# Nanobody variants against a Lactococcus Spx/MgsR family protein

The target is an Spx/MgsR family RNA polymerase-binding regulatory protein from Lactococcus. Its site combines a helical patch with exposed hydrophobic side chains, an acidic loop and a strand near the C-terminus.

Target sequence: MIKIYLSGSCSSCRKAKKWLRKHHIEFEEINLSKDFMEKDDLIKILSLTENGFEDIIATRGKTYASLNYNFDELGLEKAFGLIQENPRLLKRPLIFDEDCLLIGFNEDGIRAFIPPEVRRIELRERLILV

Starting nanobody (VHH) sequence: EVQLVESGGGLVQPGGSLRLSCAASGFTFYVARMSWVRQAPGKGLEWVADIQPINDKTYYVDSVKGRFTISRDNAKKSLYLQMNSLRAEDTAVYYCARVVPPNRYIFKILHRGQGTLVTVSS

In silico complex, binder last:
Amino acid sequence: MIKIYLSGSCSSCRKAKKWLRKHHIEFEEINLSKDFMEKDDLIKILSLTENGFEDIIATRGKTYASLNYNFDELGLEKAFGLIQENPRLLKRPLIFDEDCLLIGFNEDGIRAFIPPEVRRIELRERLILV
Amino acid sequence: EVQLVESGGGLVQPGGSLRLSCAASGFTFYVARMSWVRQAPGKGLEWVADIQPINDKTYYVDSVKGRFTISRDNAKKSLYLQMNSLRAEDTAVYYCARVVPPNRYIFKILHRGQGTLVTVSS
């Protein structure tokens, strides 16, 4: 199941939802203005990043500057707490499933969420990059 | 600094068992997707087993299913591979790896250790 963390005023979020609906792709929507990020979802998202929190934290905003923390040096509990208190820290939308993460909206990137027509690809069939 | 240190390799007879361990440091272990990857003599890297940070999801290459078990201990920042019913074709250097799947078709190794040699021979 694809999940999207978003906010109602986010144009990239609206584009992402519109694109998924147009392609008849099911997703669960979580509005950060009304709901909180689940801890397991944060863990899953981070497991899909190359650079950890750096990839998903909006470092150019006033909220990040006022906190003066390096999120990658924090433990998960403290970082999760800061995100719960300050959801604007997160880049939006965050679109993910088991194996794919898209941060923001981009038409080429979101195509990764089109379901394969055949059975799920076995991990042994994946290329290994080093 | 990221470090992954494998241990537990050695010489074992066919049908035997070994347990590999990997000690991790320098990154947030409990959010990391972790794998065991092996390289047989003269061969390329082969993905063996994978474990997600949410503990109920594991994956194995078909040739080791039912014989190998991957597990993790987040408190000890450790990854394990229990290898049972070992065969000559399991002979390889085994690497502990932190991985990401950039998409459904590609598995990227972000970090790996120096490896531990497993030799299965009479």

All structures and binding effects here are computed, not measured. Numbering runs sequentially along each chain and follows no antibody scheme. Each candidate changes binder residues in the working design, initially the starting nanobody, and replaces it only if predicted to bind better.

## 1. V31Q/Y105F

V31 in CDR1 rests on target I43 and L46. Y105 in CDR3 touches target I121 and pairs its backbone with target L127. Binding is evaluated for V31Q/Y105F, which is predicted to hurt it greatly. No reliable pose emerges. A polar amide may suit the hydrophobic patch poorly, though the lost tyrosine hydroxyl could also matter.

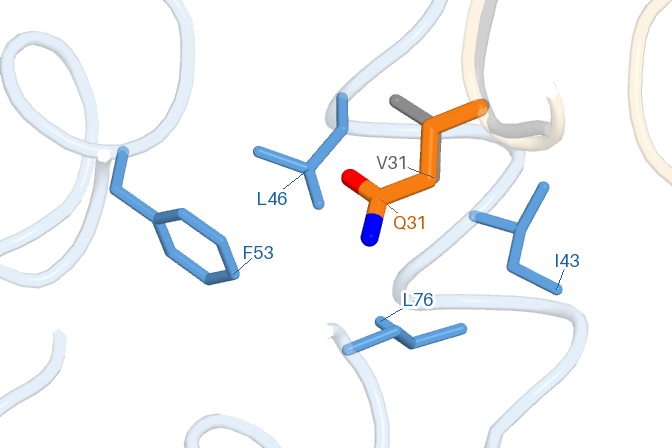
V31Q is overlaid on the working design's pose, with the old side chain gray, the new one orange and target I43, L46, F53 and L76 blue. Dashes in these pictures mark polar contacts in a single prediction; the text counts only contacts that most of the models share.

## 2. P53L/Y59N

In CDR2, P53 sits against target I43 and S47, while Y59 hydrogen-bonds to target E98 and touches L123. Predicted affinity (P53L/Y59N): a decline from the working design. The new side chains cannot be placed confidently. Leucine may loosen a loop that proline restrains, and asparagine may lack tyrosine's reach.

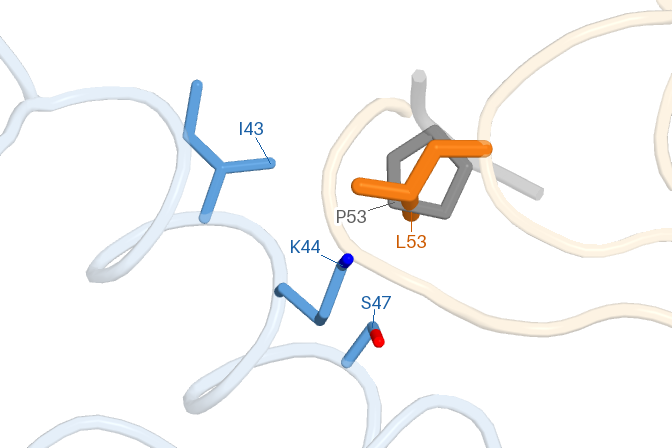
P53L is shown with target I43, K44 and S47.

## 3. I106E/K108R

I106 and K108 in CDR3 both touch target L129, and K108 forms a salt bridge with target E50. The I106E/K108R variant loses predicted affinity. E106 now meets target I128, while R108 keeps the bridge and reaches target V130. Binder R104 loses its backbone hydrogen bond to target R126. With contacts both gained and lost, the cause is unclear.

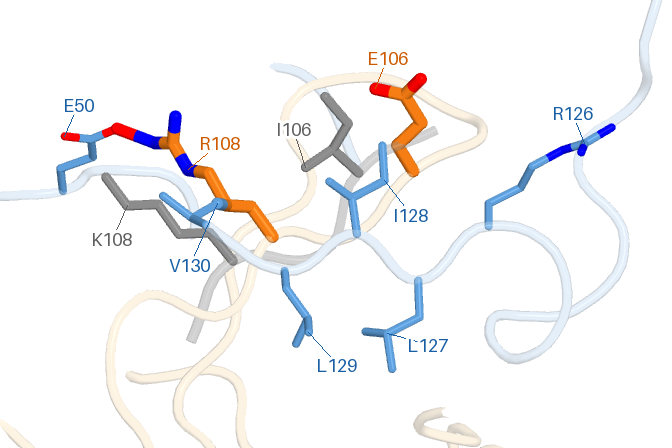
K108R and I106E appear with target E50 and R126 through V130.

## 4. Y30F/N103Y

Y30 in CDR1 lies against target L76 and hydrogen-bonds to its backbone. N103 in CDR3 grazes target C100 and R126. In the binding prediction, Y30F/N103Y does substantial harm. The pose is uncertain. Phenylalanine's missing hydroxyl or the added bulk at binder position 103 could be responsible.

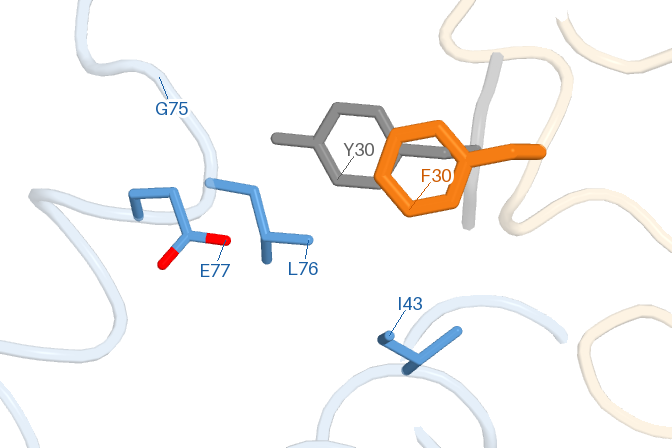
Y30F is shown with target I43, G75, L76 and E77.

## 5. R33E/V100L

R33 in CDR1 forms a salt bridge with target D99, although the positive target R126 is close. V100 in CDR3 skims target S47 through E50. Predicted affinity (R33E/V100L): a steep decline. No dependable pose results, but charge reversal plausibly turns attraction to the acidic loop into repulsion. The leucine's share is unknown.

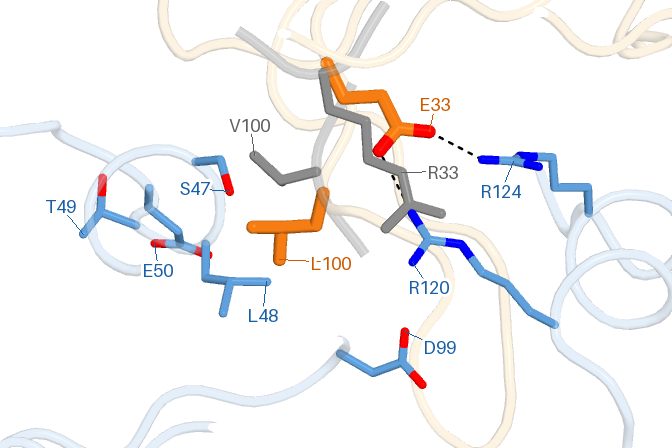
R33E and V100L appear with target S47 through E50, D99, R120 and R124.

## 6. P53Y/P102A

P53 contacts target I43 and S47, whereas P102 in CDR3 has no consistent partner. The P53Y/P102A variant is predicted to lose affinity. Y53 keeps both contacts and A102 finds none, but the pose shifts. Binder R33 loses its bridge to target D99, and binder Q52 its hydrogen bond to target K44. Accommodating the larger ring may displace these neighbours.

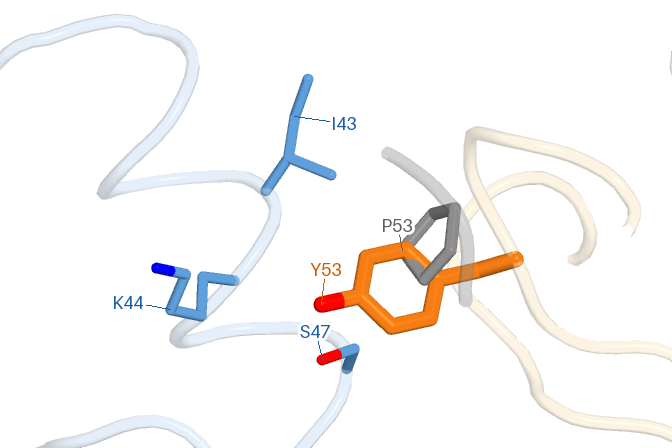
P53Y is shown with target I43, K44 and S47.

## 7. P53L/I109W

P53 rests on the helical patch. I109 in CDR3 touches target I128 and V130 and shares a backbone hydrogen bond with L129. Binding is modelled for P53L/I109W, which weakens it. The pose is unresolved. Tryptophan could crowd the strand pairing, though every candidate so far that removes P53 also declines.

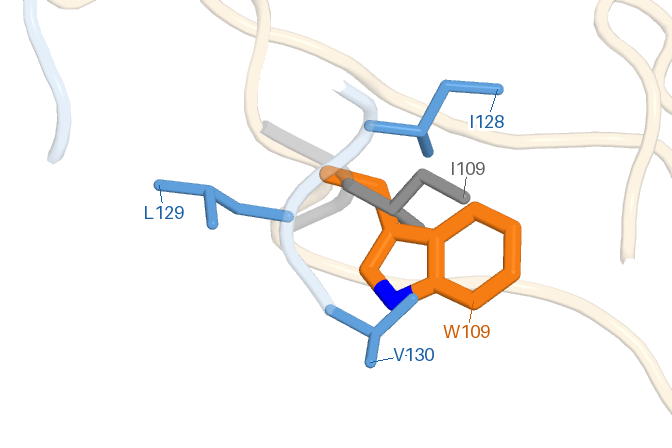
I109W is overlaid on the working design's pose beside target I128, L129 and V130.

## 8. Q52L/P102I

Q52 in CDR2 hydrogen-bonds to target K44 and E98, and P102 makes no lasting contact. Predicted affinity (Q52L/P102I): an improvement, so this becomes the working design.

L52 lies against target E98, and I102 reaches target L129. Binder V37 meets target I128 and binder D50 bridges to target R126, while binder Y30 loses its hydrogen bond. Added nonpolar packing, or freeing CDR3 from a proline, may outweigh the lost polar bonds. Neither change is tested alone.

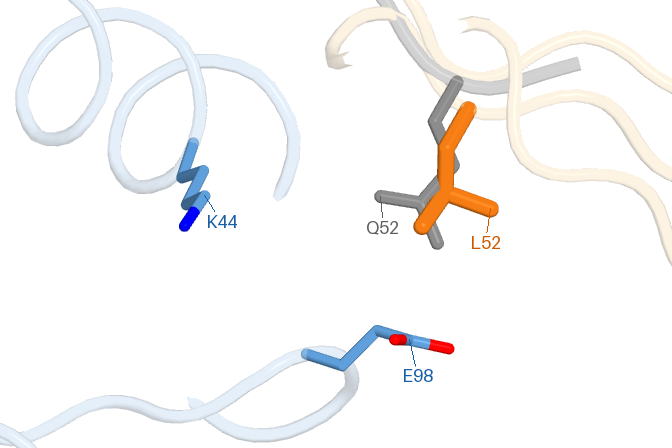
Q52L is shown with target K44 and E98.

## 9. I54V/I106E

In the working design, I54 in CDR2 touches target D40, I43 and K44, and I106 touches target L127 and L129. The I54V/I106E variant gains predicted affinity, and both changes carry forward.

V54 retains target D40 and I43, and E106 keeps both leucines. Framework W47 moves from target R126 to R124, and binder D50 loses its bridge. These contacts do not readily explain the gain. I106E also appears in candidate 3, so its partner change or the surrounding sequence probably matters.

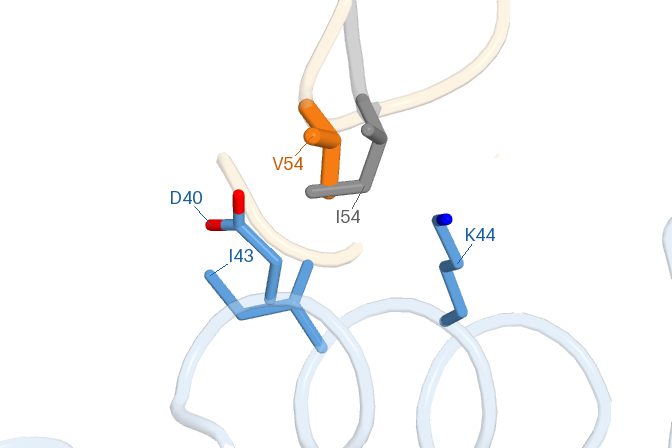
I54V is shown with target D40, I43 and K44.

## 10. N103R/R104M

N103 brushes target D99 and C100. Its CDR3 neighbour R104 forms a salt bridge with target D97 and lies against C100 and P116. Binding is computed for N103R/R104M, which sharply reduces it. R103 finds no steady partner, and M104 keeps only target P116. The lost bridge is a likely cost, and a positive charge one position earlier does not restore it.

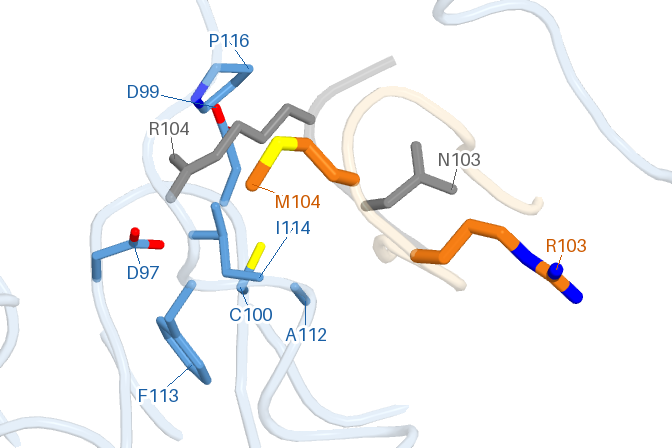
R104M and N103R appear with target residues including D97, D99, C100 and P116.

## 11. V54Y/F107M

V54 touches target D40 and I43, while F107 in CDR3 pairs its backbone with target L129. Predicted affinity (V54Y/F107M): lower than the working design's. Y54 contacts target I43 and K44. M107 leans on target L127 and bonds to the backbone of I128 instead, suggesting a less favorable strand alignment.

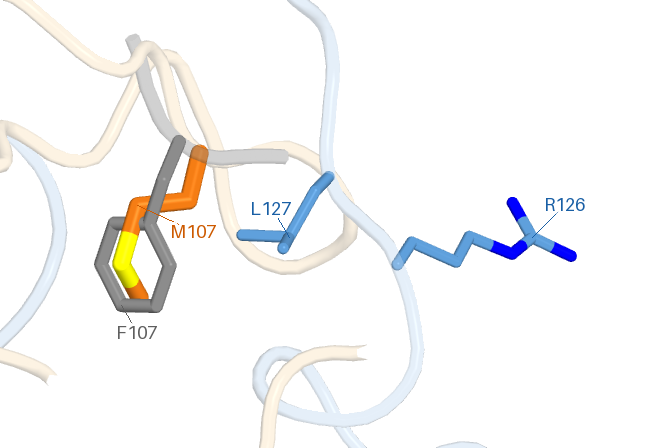
F107M is shown with target R126 and L127.

## 12. R33N/L52Y

R33 bridges to target D99 and hydrogen-bonds to the backbone of target E98, the residue that L52 rests against. The R33N/L52Y variant loses much of its predicted affinity. N33 only grazes target S47, and Y52 has no stable contact. Binder K57 and Y59 also release target E98, so disengagement from the acidic loop is the probable cause.

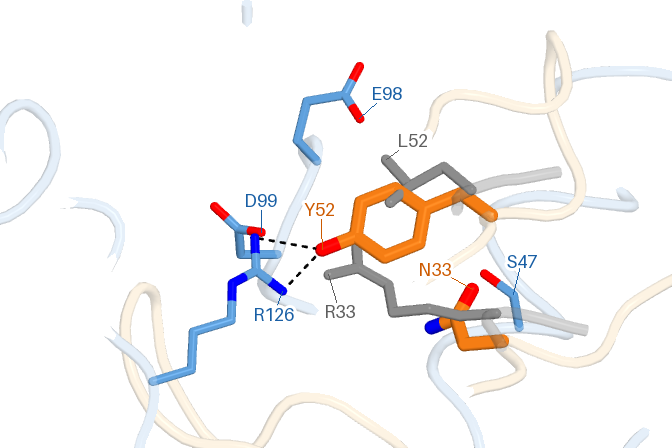
R33N and L52Y appear with target S47, E98, D99 and R126.

## 13. Y59I/R104N

Y59 hydrogen-bonds to target E98 and lies against it and target R124. R104 holds target D97, C100 and P116. When binding is modelled, Y59I/R104N hurts it severely. Both new residues make only glancing contacts, and binder L52 leaves target E98. The shorter side chains seem unable to reproduce either polar link to the acidic loop.

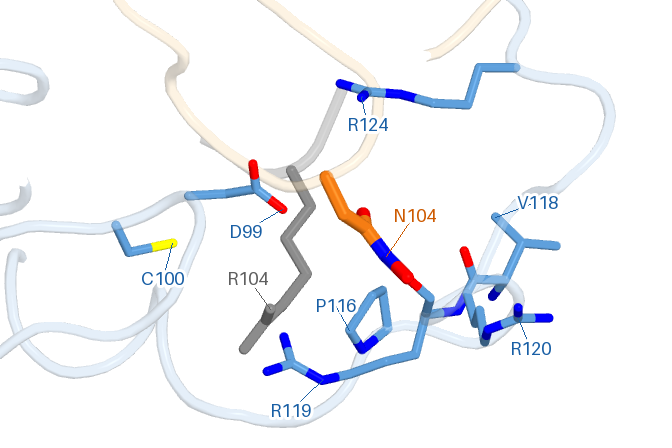
R104N is shown with target residues including D99, C100, P116 and R119.

## 14. V31T/D50G

V31 touches target I43, and D50 in CDR2 has no persistent target contact. Predicted affinity (V31T/D50G): a decline. T31 meets target I43 and L46, and binder R33 gains target S47 and L48, but binder L52 and Y59 stop packing against target E98. Threonine's hydroxyl may be unwelcome on the hydrophobic patch, or glycine may loosen CDR2.

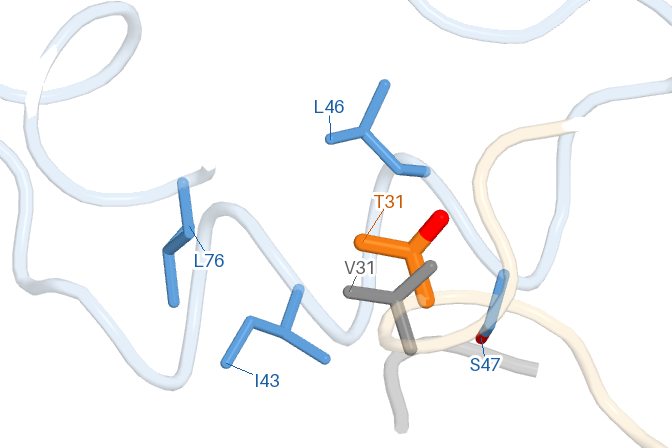
V31T is shown with target I43, L46, S47 and L76.

## 15. N103R/F107R

N103 lightly contacts target D99 and C100, and F107 bonds to the backbone of target L129. The N103R/F107R variant suffers a large loss of predicted affinity. R103 again lacks a partner. R107 bridges to target E125, touches L127 and pairs with the backbones of R126 and I128. As in candidate 11, the strand pairing moves, which may cost more than the new bridge returns.

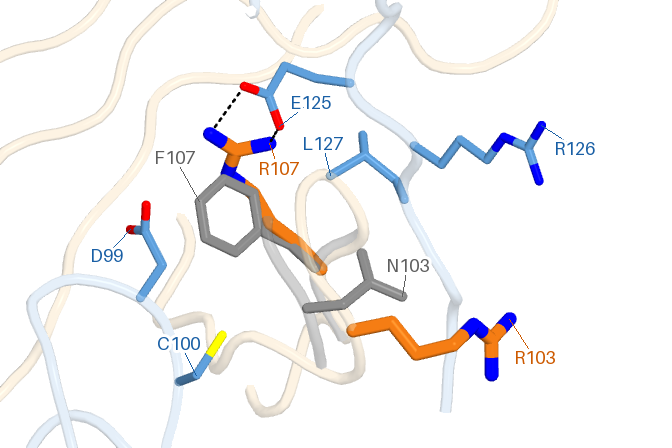
F107R and N103R appear with target D99, C100, E125, R126 and L127.

## 16. L52D/V100Y

L52 rests on target E98, and V100 on target L48 and T49. Binding is evaluated for L52D/V100Y, which is predicted to weaken it greatly. Y100 hydrogen-bonds to target E50. D52 bridges to target K44 but sits near the like charge of E98, and binder R33 and K57 both lose their salt bridges. Repulsion at the acidic loop is a plausible cause, possibly compounded by tyrosine's bulk.

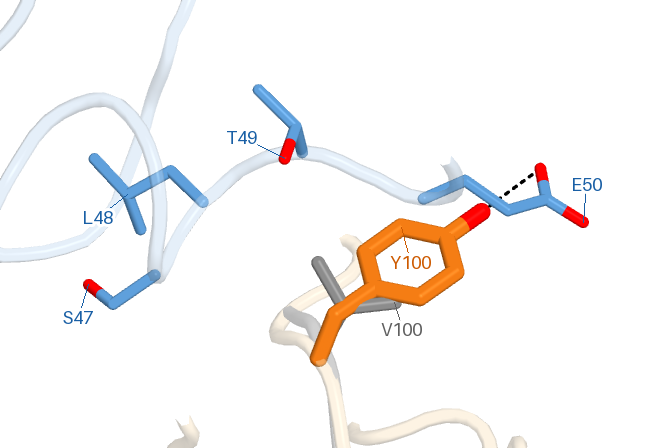
V100Y is shown with target S47, L48, T49 and E50.

## 17. Y30I/V31F

Y30 lies against target L76, and V31 against target I43. Predicted affinity (Y30I/V31F): far below the working design's. I30 only skims target I43, while F31 spreads across target I43, L46 and L76. Binder Y105 loses target L123. The wider reach of F31 apparently cannot replace the tyrosine, or it disturbs the fit itself.

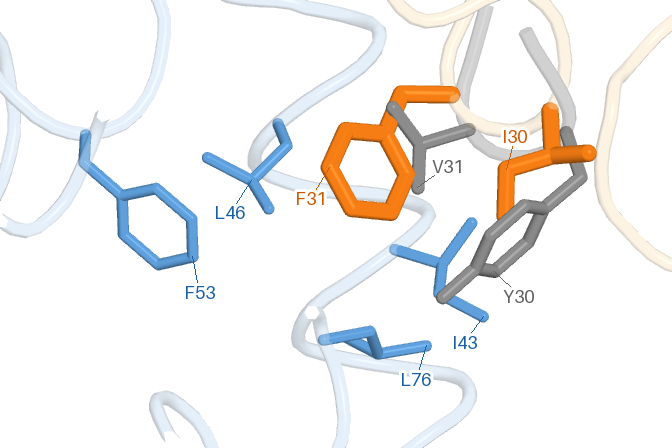
V31F and Y30I appear with target I43, L46, F53 and L76.

## 18. L52Y/N103K

L52 contacts target E98, and N103 sits at the edge of target D99 and C100. The L52Y/N103K variant is predicted to lose affinity heavily. Y52 touches target E98 and hydrogen-bonds to D99 and R124, while K103 finds no regular partner. Binder R33 loses its bond to the target E98 backbone, and binder V100 leaves target L48 and T49. The new bonds may come at the expense of the surrounding fit.

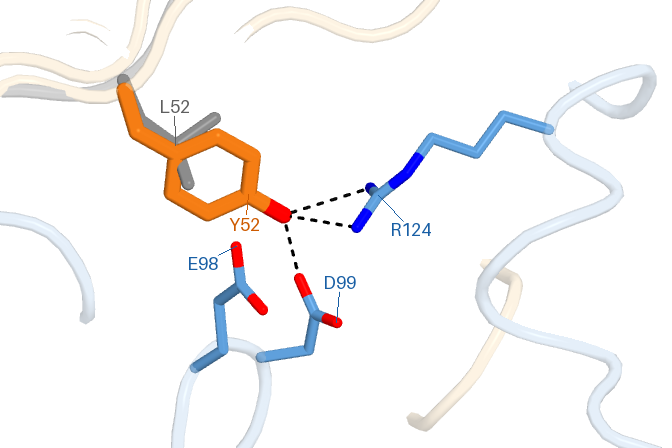
L52Y is shown with target E98, D99 and R124.

## The final design and what the target favors

Candidate 9, carrying Q52L/I54V/P102I/I106E, is the best overall. It is predicted to bind far better than the start, with moderate confidence in the modelled interface.

Final sequence: EVQLVESGGGLVQPGGSLRLSCAASGFTFYVARMSWVRQAPGKGLEWVADILPVNDKTYYVDSVKGRFTISRDNAKKSLYLQMNSLRAEDTAVYYCARVVPINRYEFKILHRGQGTLVTVSS

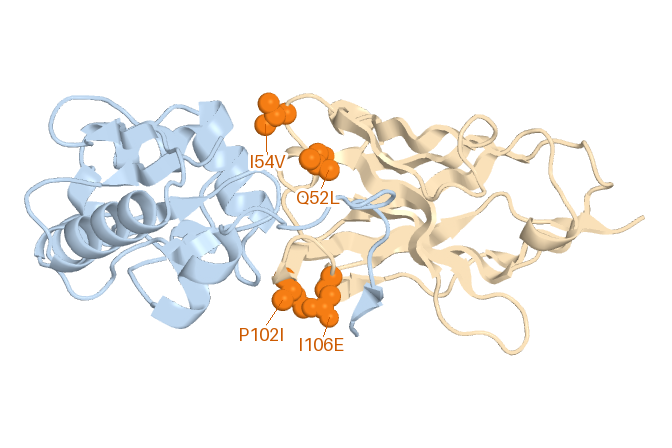
The final complex shows the target in pale blue, the binder in pale orange and side chains that differ from the start as orange spheres.

Because the changes come in pairs, preferences at single positions are inferences. At the acidic loop, the predictions favor long positive side chains: binder R104, K57 and R33 facing target D97, E98 and D99, respectively. Binder Y59 adds a hydrogen bond, and leucine appears to suit position 52 better than glutamine, tyrosine or aspartate.

Around target I43, they favor compact nonpolar binder residues, V31, P53 and V54. Beside these, the ring of binder Y30 rests on target L76, and binder V100 and P101 cover target L48.

Along the strand, they favor hydrophobic binder F107 and I109, both paired by backbone with target L129, while binder K108 bridges to target E50.

The predictions argue against acidic residues facing the acidic loop, shorter replacements for binder R33, Y59 or R104, and extra bulk at binder positions 31, 53, 54, 100 or 103. They also disfavor new polar contacts that come with shifted strand pairing or a looser hold on the acidic loop.